A glutamate near the start of a helix sits in the thick of this site, with binder loops approaching it from either side. It belongs to a response regulatory domain-containing protein from Rickettsiales, and the binder is a nanobody (VHH). Every structure and outcome described here is computed, and none has been measured.

Target sequence: MPTIDKKKNVILFIDDEKICHTLVELIIPNFTDFKLVGAFDGEGAIELAARYANSLCLVISDVILPDMTGYDIFKTLKQNDKFAKLPFIFQTGLGSQEEELKKNINEGVQILYKPYNQTDLLAAIDKACPKEER

Starting nanobody: EVQLVESGGGLVQPGGSLRLSCTTSTSLSRFSSMGWYRQAPGKQRELVASIYRAGILNYADSMKGRFTISRDNARNTVFLEMNNLTTEDTAVYYCNAKERREGRNLADYWGQGTQVTVSS

Folding the sequences together gives this model.
């Protein structure tokens, strides 16, 4: 099965707020070599993950979205072997003591607590997708 | 105009099987996804299964292992094979096709629905 692009260089960012996309677009493409694609709801996220399935290396998702949760997106993508090792970062305003969230997503999934800065975002990306492993 | 036509519904005994079909008036490649939803009396419409580009699948948790979504691009048709049916599967089943561009909703298309009744 031929593929033209085997480089894992796409980050999918999922947030229903336009301003959050604008801010992340100022950081990720300017301070990393990743390509950023954005979705505003869970259905759009799954469609884009399917479109970029061969190059997707990281999903950064809000927990709360208009049509489903970020956890629903995680479960959906993990139904498919193509995404078995795809790392997720969840961004949330919930505190670190939200044991139920950690229990539901404990397969090496990072949580990025809002508000976060550029340094926190870039560190989370590097932890999830280290350059030496790409 | 996009048209979706469901068929294959009917009355079946518990433990039985049905195969639903949804034929579209246009090529399936136009859509980002196709899927099946259902609505039982007094309940909200819920996802049963969807199929996306590159064969990416999404099944509702309760349908895994019993239901299989598939497609035939040459016939512009999407199928739902339903096995080991119970009375809780009684509902109107709707075919859905989604058109998205760059992850943004462009259009949703719905069929008229087909009744599935599971009764002894």
């Amino acid at each position: 099965m031929p593929t033209i692009d085997k480089k894992k260089n796409v980050i999918l960012f999922i947030d229903d707020e336009k301003i959050c996309h604008t801010l992340v677009e100022l950081i990720i493409p300017n301070f990393t070599d990743f390509k950023l694609v954005g979705a505003f709801d869970g259905e759009g996220a799954i469609e884009l993950a399917a479109r970029y399935a061969n190059s997707l290396c990281l999903v950064i998702s809000d927990v709360i979205l208009p049509d489903m949760t970020g956890y629903d997106i995680f479960k959906t993508l993990k139904q498919n072997d193509k995404f078995a090792k795809l790392p997720f970062i969840f961004q949330t305003g919930l505190g670190s003591q939200e044991e139920e969230l950690k229990k539901n997503i404990n397969e090496g999934v990072q949580i990025l607590y809002k508000p976060y800065n550029q340094t926190d975002l870039l560190a989370a990306i590097d932890k999830a997708c280290p350059k030496e492993e790409r | 105009e996009v048209q979706l036509v469901e068929s294959g519904g009917g009355l079946v005994q518990p433990g039985g099987s049905l195969r639903l079909s949804c034929t579209t008036s246009t090529s399936l490649s136009r859509f980002s996804s196709m899927g099946w939803y259902r609505q039982a009396p007094g309940k909200q419409r819920e996802l049963v299964a969807s199929i996306y580009r590159a064969g990416i699948l999404n099944y509702a948790d309760s349908m895994k292992g019993r239901f299989t979504i598939s497609r035939d691009n040459a016939r512009n048709t999407v199928f739902l094979e339903m096995n080991n049916l119970t009375t809780e599967d009684t509902a109107v089943y709707y075919c859905n096709a989604k058109e998205r561009r760059e992850g943004r909703n462009l259009a949703d298309y719905w069929g008229q629905g087909t009744q599935v009744t599971v009764s002894s």

Numbering runs sequentially along each chain, with no antibody scheme. The glutamate is target E43, initially contacted by the binder's Y52 and K98 and by R100, which also pairs with target D41. Further along, binder residues 56 to 59 lie against target A50, T76, Q79, N80 and F83, while framework D61 forms a salt bridge with target K75. Each variant is built on the running best, initially this starting design, and compared with it.

With R53L+L57G, predicted affinity decreases sharply. No reliable binding pose emerges. In CDR2, R53 only grazed target A50, while L57 hydrogen bonded to target N80 through its backbone. Glycine keeps those backbone atoms but adds flexibility, which may loosen the strand, though either swap could be responsible.

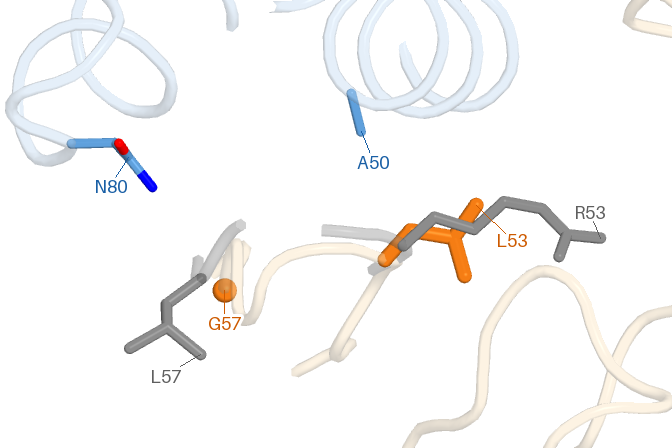
R53L+L57G near target A50 and N80, with old side chains gray, new ones orange and target residues blue. These views use one predicted model apiece and draw its polar contacts as dashes; a bond that most other predictions lack is treated as absent in the text.

I56K+Y59H is expected to hurt badly. I56 rested against target A50, N80 and F83, and the backbone of Y59 bonded to target Q79. The variant cannot be placed with confidence. A charged lysine is a plausible misfit in that largely nonpolar patch, but the histidine may contribute too.

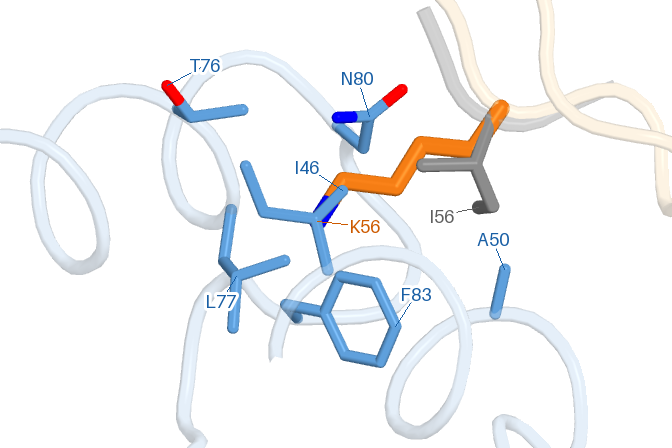
I56K laid onto the earlier pose, among target I46, A50, T76, L77, N80 and F83.

R100Y leaves predicted affinity about the same. In CDR3, tyrosine trades arginine's salt bridge to target D41 for a hydrogen bond and still covers target E43, G44 and E47. A long side chain with a donor at its tip seems able to stand in for the charge. Elsewhere, binder residues 57 to 59 lose their hydrogen bonds to target Q79 and N80, with no evident net cost. The running best keeps arginine.

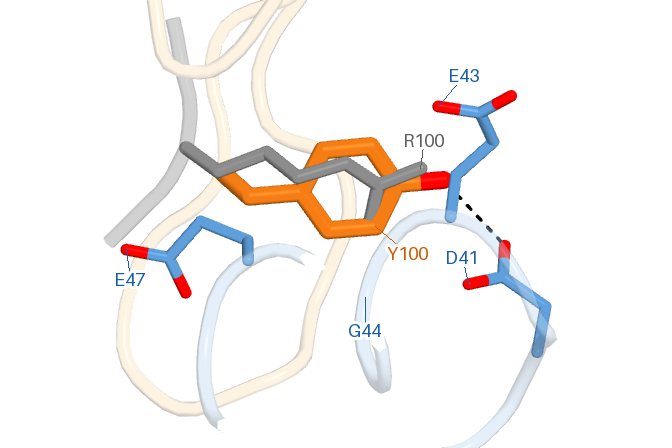
R100Y beside target D41, E43, G44 and E47.

For I56R+R101D, predicted affinity decreases steeply. The complex has no dependable model. Arginine brings another long, charged side chain to the patch around target A50 and F83, which probably prefers hydrocarbon. The other swap reverses the charge of a CDR3 residue that merely brushed target R51, and its share of the loss is unknown.

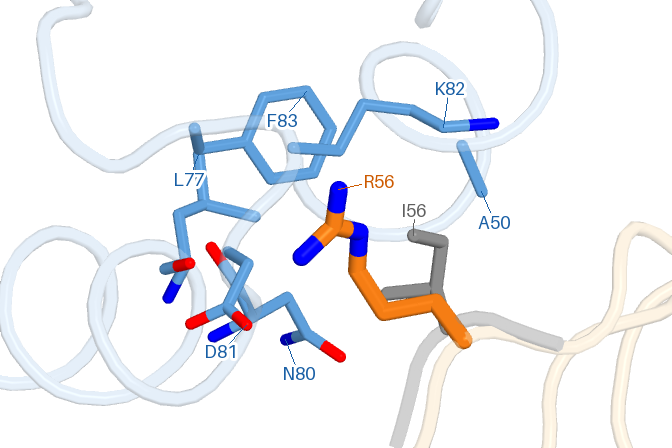
I56R laid onto the earlier pose, with target A50, L77, N80, D81, K82 and F83.

S32G+A54P is expected to hurt a great deal. In CDR1, S32 lay against target E47, which glycine hardly reaches. A54 had faint contact with target A50 and K82, and proline makes no consistent contact. The hydrogen bonds from binder residues 57 to 59 to target Q79 and N80 also disappear, but R100Y lost those without a penalty, so they are an incomplete explanation. Both swaps alter backbone flexibility and might reshape their loops.

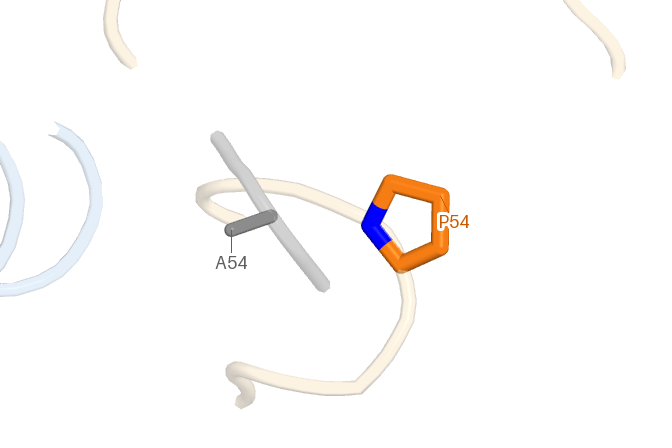
A54P with the old binder laid onto the new pose, where no target residue is close enough to draw.

Predicted affinity decreases greatly with I56H+Y59Q. No trustworthy pose remains. Histidine offers a flat, polar ring where isoleucine fitted against target A50 and F83, and glutamine removes the aromatic ring from the residue whose backbone held target Q79. This fits a nonpolar preference at binder position 56, although each of these swaps there has come with a second change.

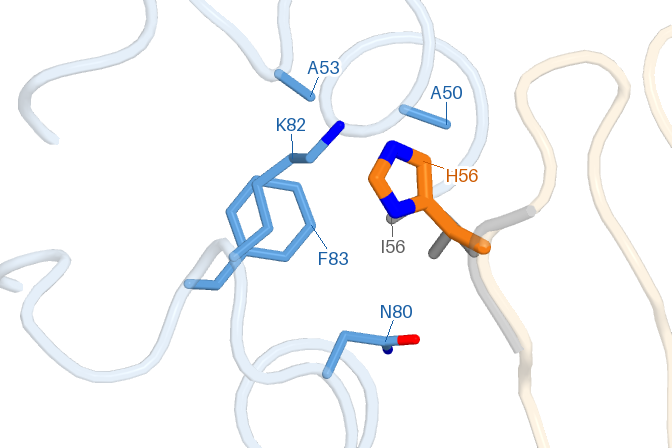
I56H laid onto the earlier pose, near target A50, A53, N80, K82 and F83.

Y52L on its own is expected to hurt severely. This CDR2 tyrosine hydrogen bonded to target E43 while lying against both E43 and I46. With leucine, the nanobody finds no convincing position. Leucine is hydrophobic but shorter and unable to donate a side-chain hydrogen bond, so the ring, the hydroxyl or both appear necessary.

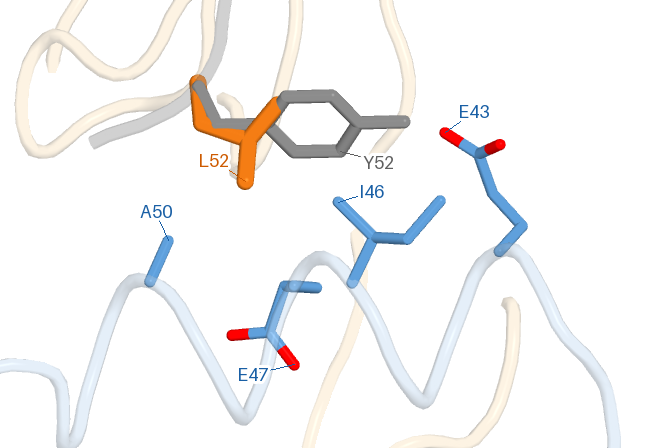
Y52L laid onto the earlier pose, facing target E43, I46, E47 and A50.

Y52H+R100D brings a large decrease in predicted affinity. The binding arrangement becomes uncertain. Histidine keeps a ring but has less reach toward target E43 than tyrosine. Aspartate replaces the salt bridge partner of target D41 with a negative charge among acidic residues, where repulsion is likely. Either could be enough.

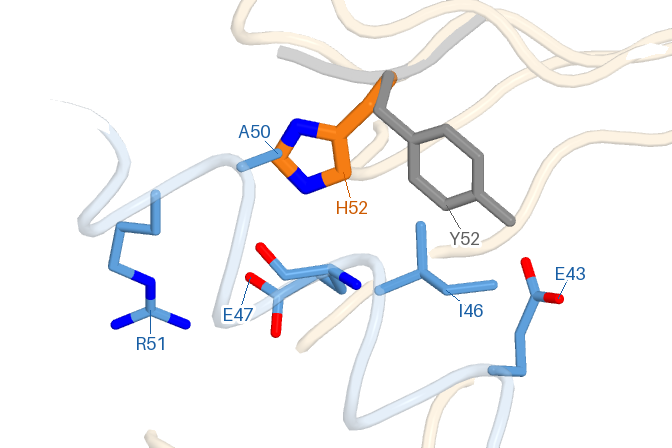
Y52H laid onto the earlier pose, with target E43, I46, E47, A50 and R51.

With N58V, predicted affinity decreases heavily. The CDR2 asparagine hydrogen bonded to target T76 and Q79 and sat against T76, whereas the valine variant yields no firm pose. Valine is similar in size but branched and nonpolar, suggesting that this spot needs a side chain able to bond with its polar neighbours.

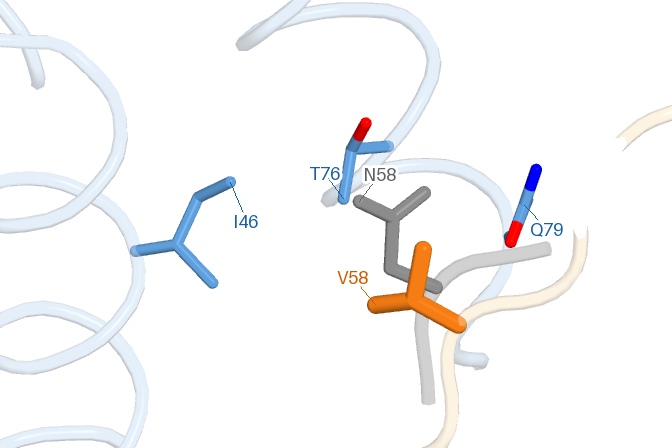
N58V next to target I46, T76 and Q79.

S33R+Y52Q is expected to hurt considerably. The prediction settles on no credible complex. S33, in CDR1, only skimmed target E43, and although arginine complements that charge, it may be too bulky here. Glutamine can donate a hydrogen bond but lacks the ring that Y52 laid against target E43 and I46. The two effects cannot be separated.

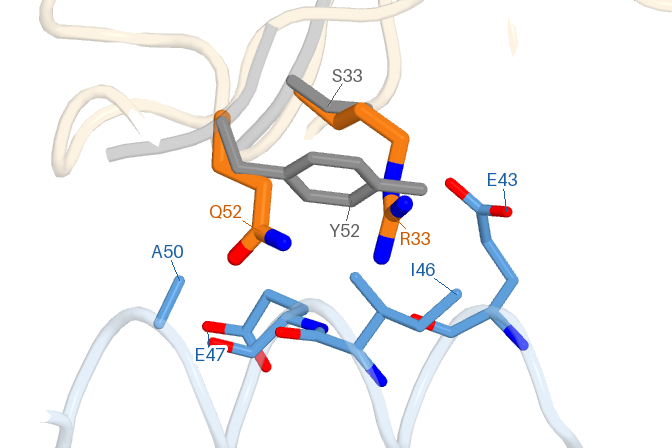
S33R+Y52Q laid onto the earlier pose, by target E43, I46, E47 and A50.

R104F increases predicted affinity. The CDR3 arginine leaned on target F40, and phenylalanine does too, pairing aromatic with aromatic. The pose also shifts: binder S32 and S33 now hydrogen bond to target E43, and R53 forms a salt bridge with target E47. In exchange, S32 leaves E47, Y52 loses its hydrogen bond to E43, and R100 comes off E43. The benefit may owe as much to this repositioning as to the new ring. This variant becomes the running best.

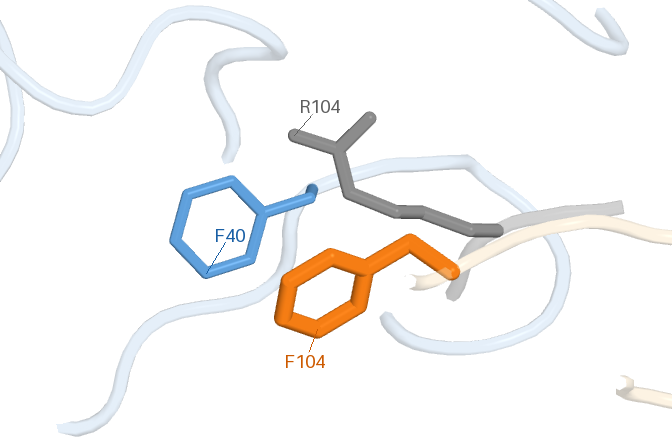
R104F and target F40, with the old binder laid onto the new pose.

L106Y is expected to hurt substantially. The CDR3 leucine touched target E43 and D67, but tyrosine keeps only D67. Binder K98 also loses contact with E43, and N58 loses its hydrogen bond to target T76. The larger ring probably fits poorly here and disturbs the neighbouring contacts.

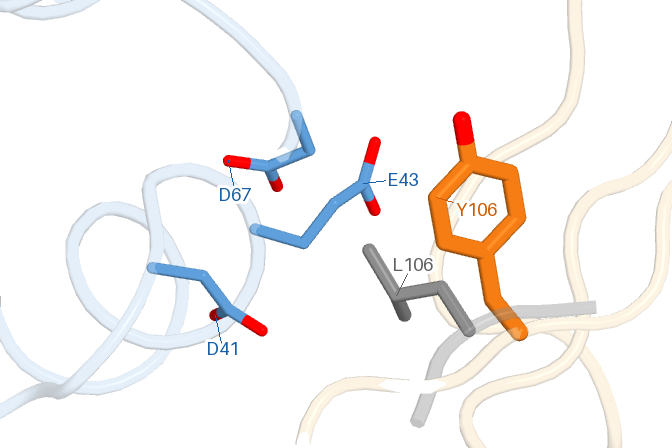
L106Y near target D41, E43 and D67.

Predicted affinity decreases with S32N+L57F. Asparagine preserves the hydrogen bond to target E43. Phenylalanine keeps the backbone bond to target N80 and adds contact with Q79 and N80, yet binder N58 loses its bond to target T76. The extra bulk may nudge the strand, but the contacts don't establish which swap is costly.

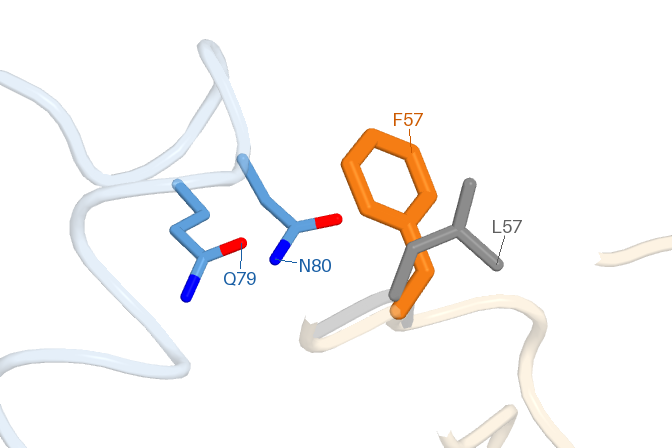
L57F alongside target Q79 and N80.

I56L is expected to hurt as well. Leucine touches the same target residues that isoleucine does in the running best: I46, A50, N80 and F83. The contacts therefore don't explain the loss. Isoleucine branches closer to the backbone, which may give a snugger fit or a steadier strand.

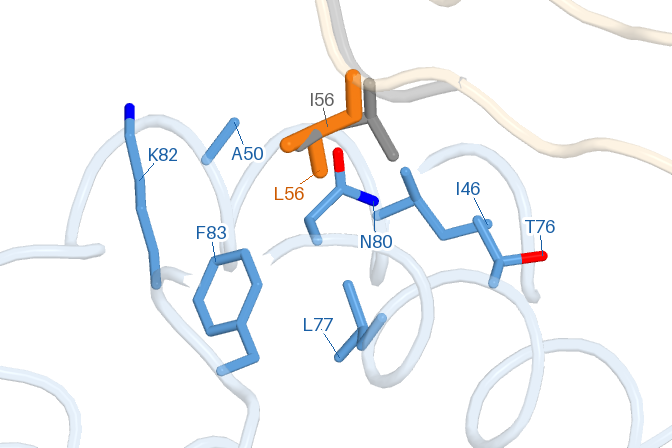
I56L among target I46, A50, T76, L77, N80, K82 and F83.

With N105G+L106I, predicted affinity increases. Binder position 105 makes no lasting contact before or after, while isoleucine keeps leucine's contacts with target E43 and D67 and adds D41. Y52 regains its hydrogen bond to target E43, and R100 settles against E43 and G44, although F104 leaves target F40. Glycine may let CDR3 bend so that isoleucine seats better, but neither swap is tested alone on this design. Both are carried forward into the new running best.

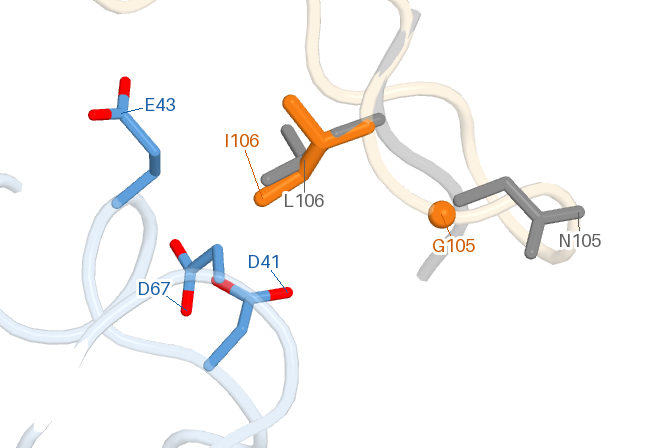
N105G+L106I with target D41, E43 and D67.

R100N+I106L causes a steep decrease in predicted affinity. Asparagine hydrogen bonds to target D41 but gives up arginine's salt bridge and its contacts with target E43 and G44. Leucine at 106 loses D41, and binder Y52 again loses its bond to E43. Asparagine may be too short to cover the surface that arginine or tyrosine spanned, though undoing the isoleucine could also matter.

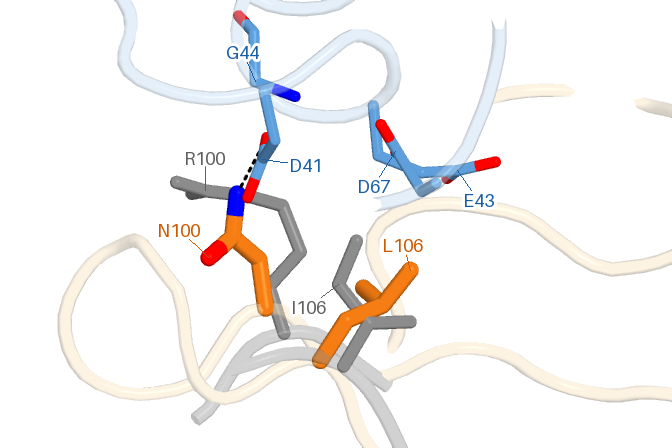
R100N+I106L around target D41, E43, G44 and D67.

R100L is expected to hurt greatly. Arginine paired with target D41 and stretched across E43 and G44, and without it no well-defined pose is found. Leucine offers neither charge nor a donor to this acidic patch. Since tyrosine was tolerated in the starting design, reach combined with hydrogen bonding looks more important than charge itself.

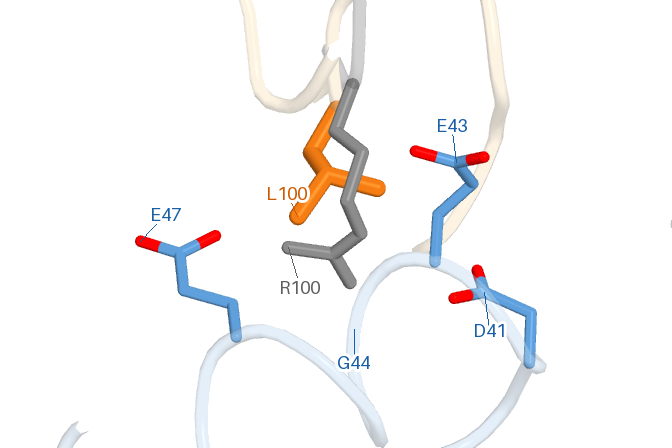
R100L facing target D41, E43, G44 and E47.

For S33A, predicted affinity decreases sharply. Removing the hydroxyl costs the hydrogen bond to target E43, leaving only a glancing contact. Binder Y52 loses its bond to E43 too, and R100 pulls away from target E43 and G44. The serine seems to help hold the glutamate where other binder residues can reach it.

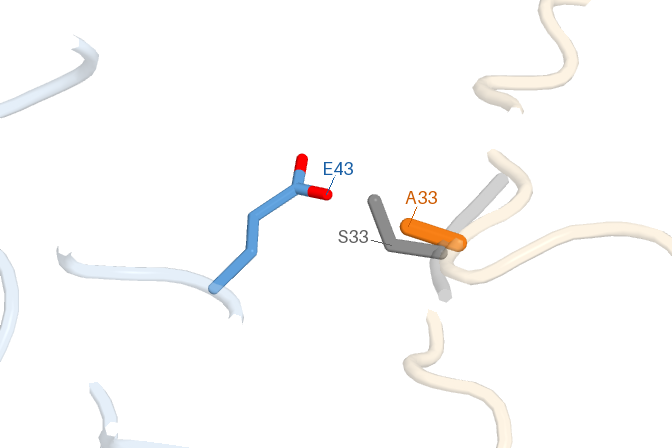
S33A beside target E43.

The best design overall is the starting nanobody with R104F+N105G+L106I. Its predicted affinity is far higher than at the start, and its interface is modelled with confidence.

Final nanobody: EVQLVESGGGLVQPGGSLRLSCTTSTSLSRFSSMGWYRQAPGKQRELVASIYRAGILNYADSMKGRFTISRDNARNTVFLEMNNLTTEDTAVYYCNAKERREGFGIADYWGQGTQVTVSS

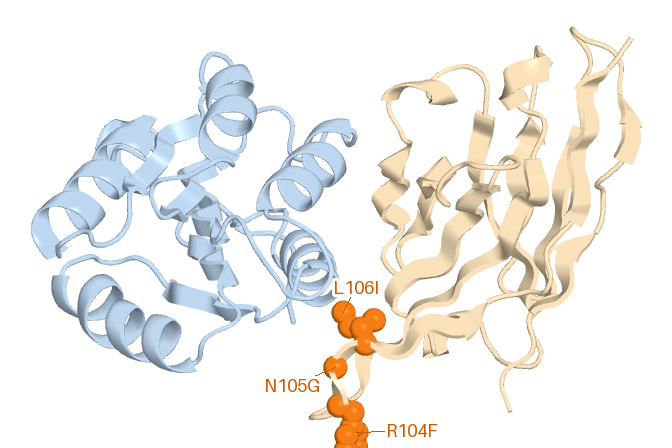
The whole final complex, with the target pale blue, the binder pale orange and side chains that differ from the start as orange spheres.

The predictions favor a binder that surrounds target E43 with hydroxyl groups, supplied by S32, S33 and Y52, with the tyrosine ring also covering target I46. Nearby, they favor a long donor at binder position 100, either arginine or, on the starting design, tyrosine, to reach target D41. Binder R53 supplies a positive partner for target E47.

Along the rest of CDR2, the models prefer isoleucine at 56 against target I46, A50, N80 and F83, and asparagine at 58 for T76 and Q79. The backbone at binder positions 57 and 59 bonds to target N80 and Q79, with binder D61 meeting target K75. In CDR3 they favor phenylalanine at 104, whose benefit may be indirect, and glycine at 105 together with isoleucine at 106, which lies against target D41, E43 and D67.

The single swaps expected to hurt are those that remove the hydroxyl at binder position 33, put leucine at 52, 56 or 100, make 58 nonpolar, or put a bulky tyrosine at 106. Charged or polar residues at 56, short polar or acidic ones at 100, and glycine or proline in CDR1 and CDR2 also look unfavorable, though that evidence comes only from paired swaps.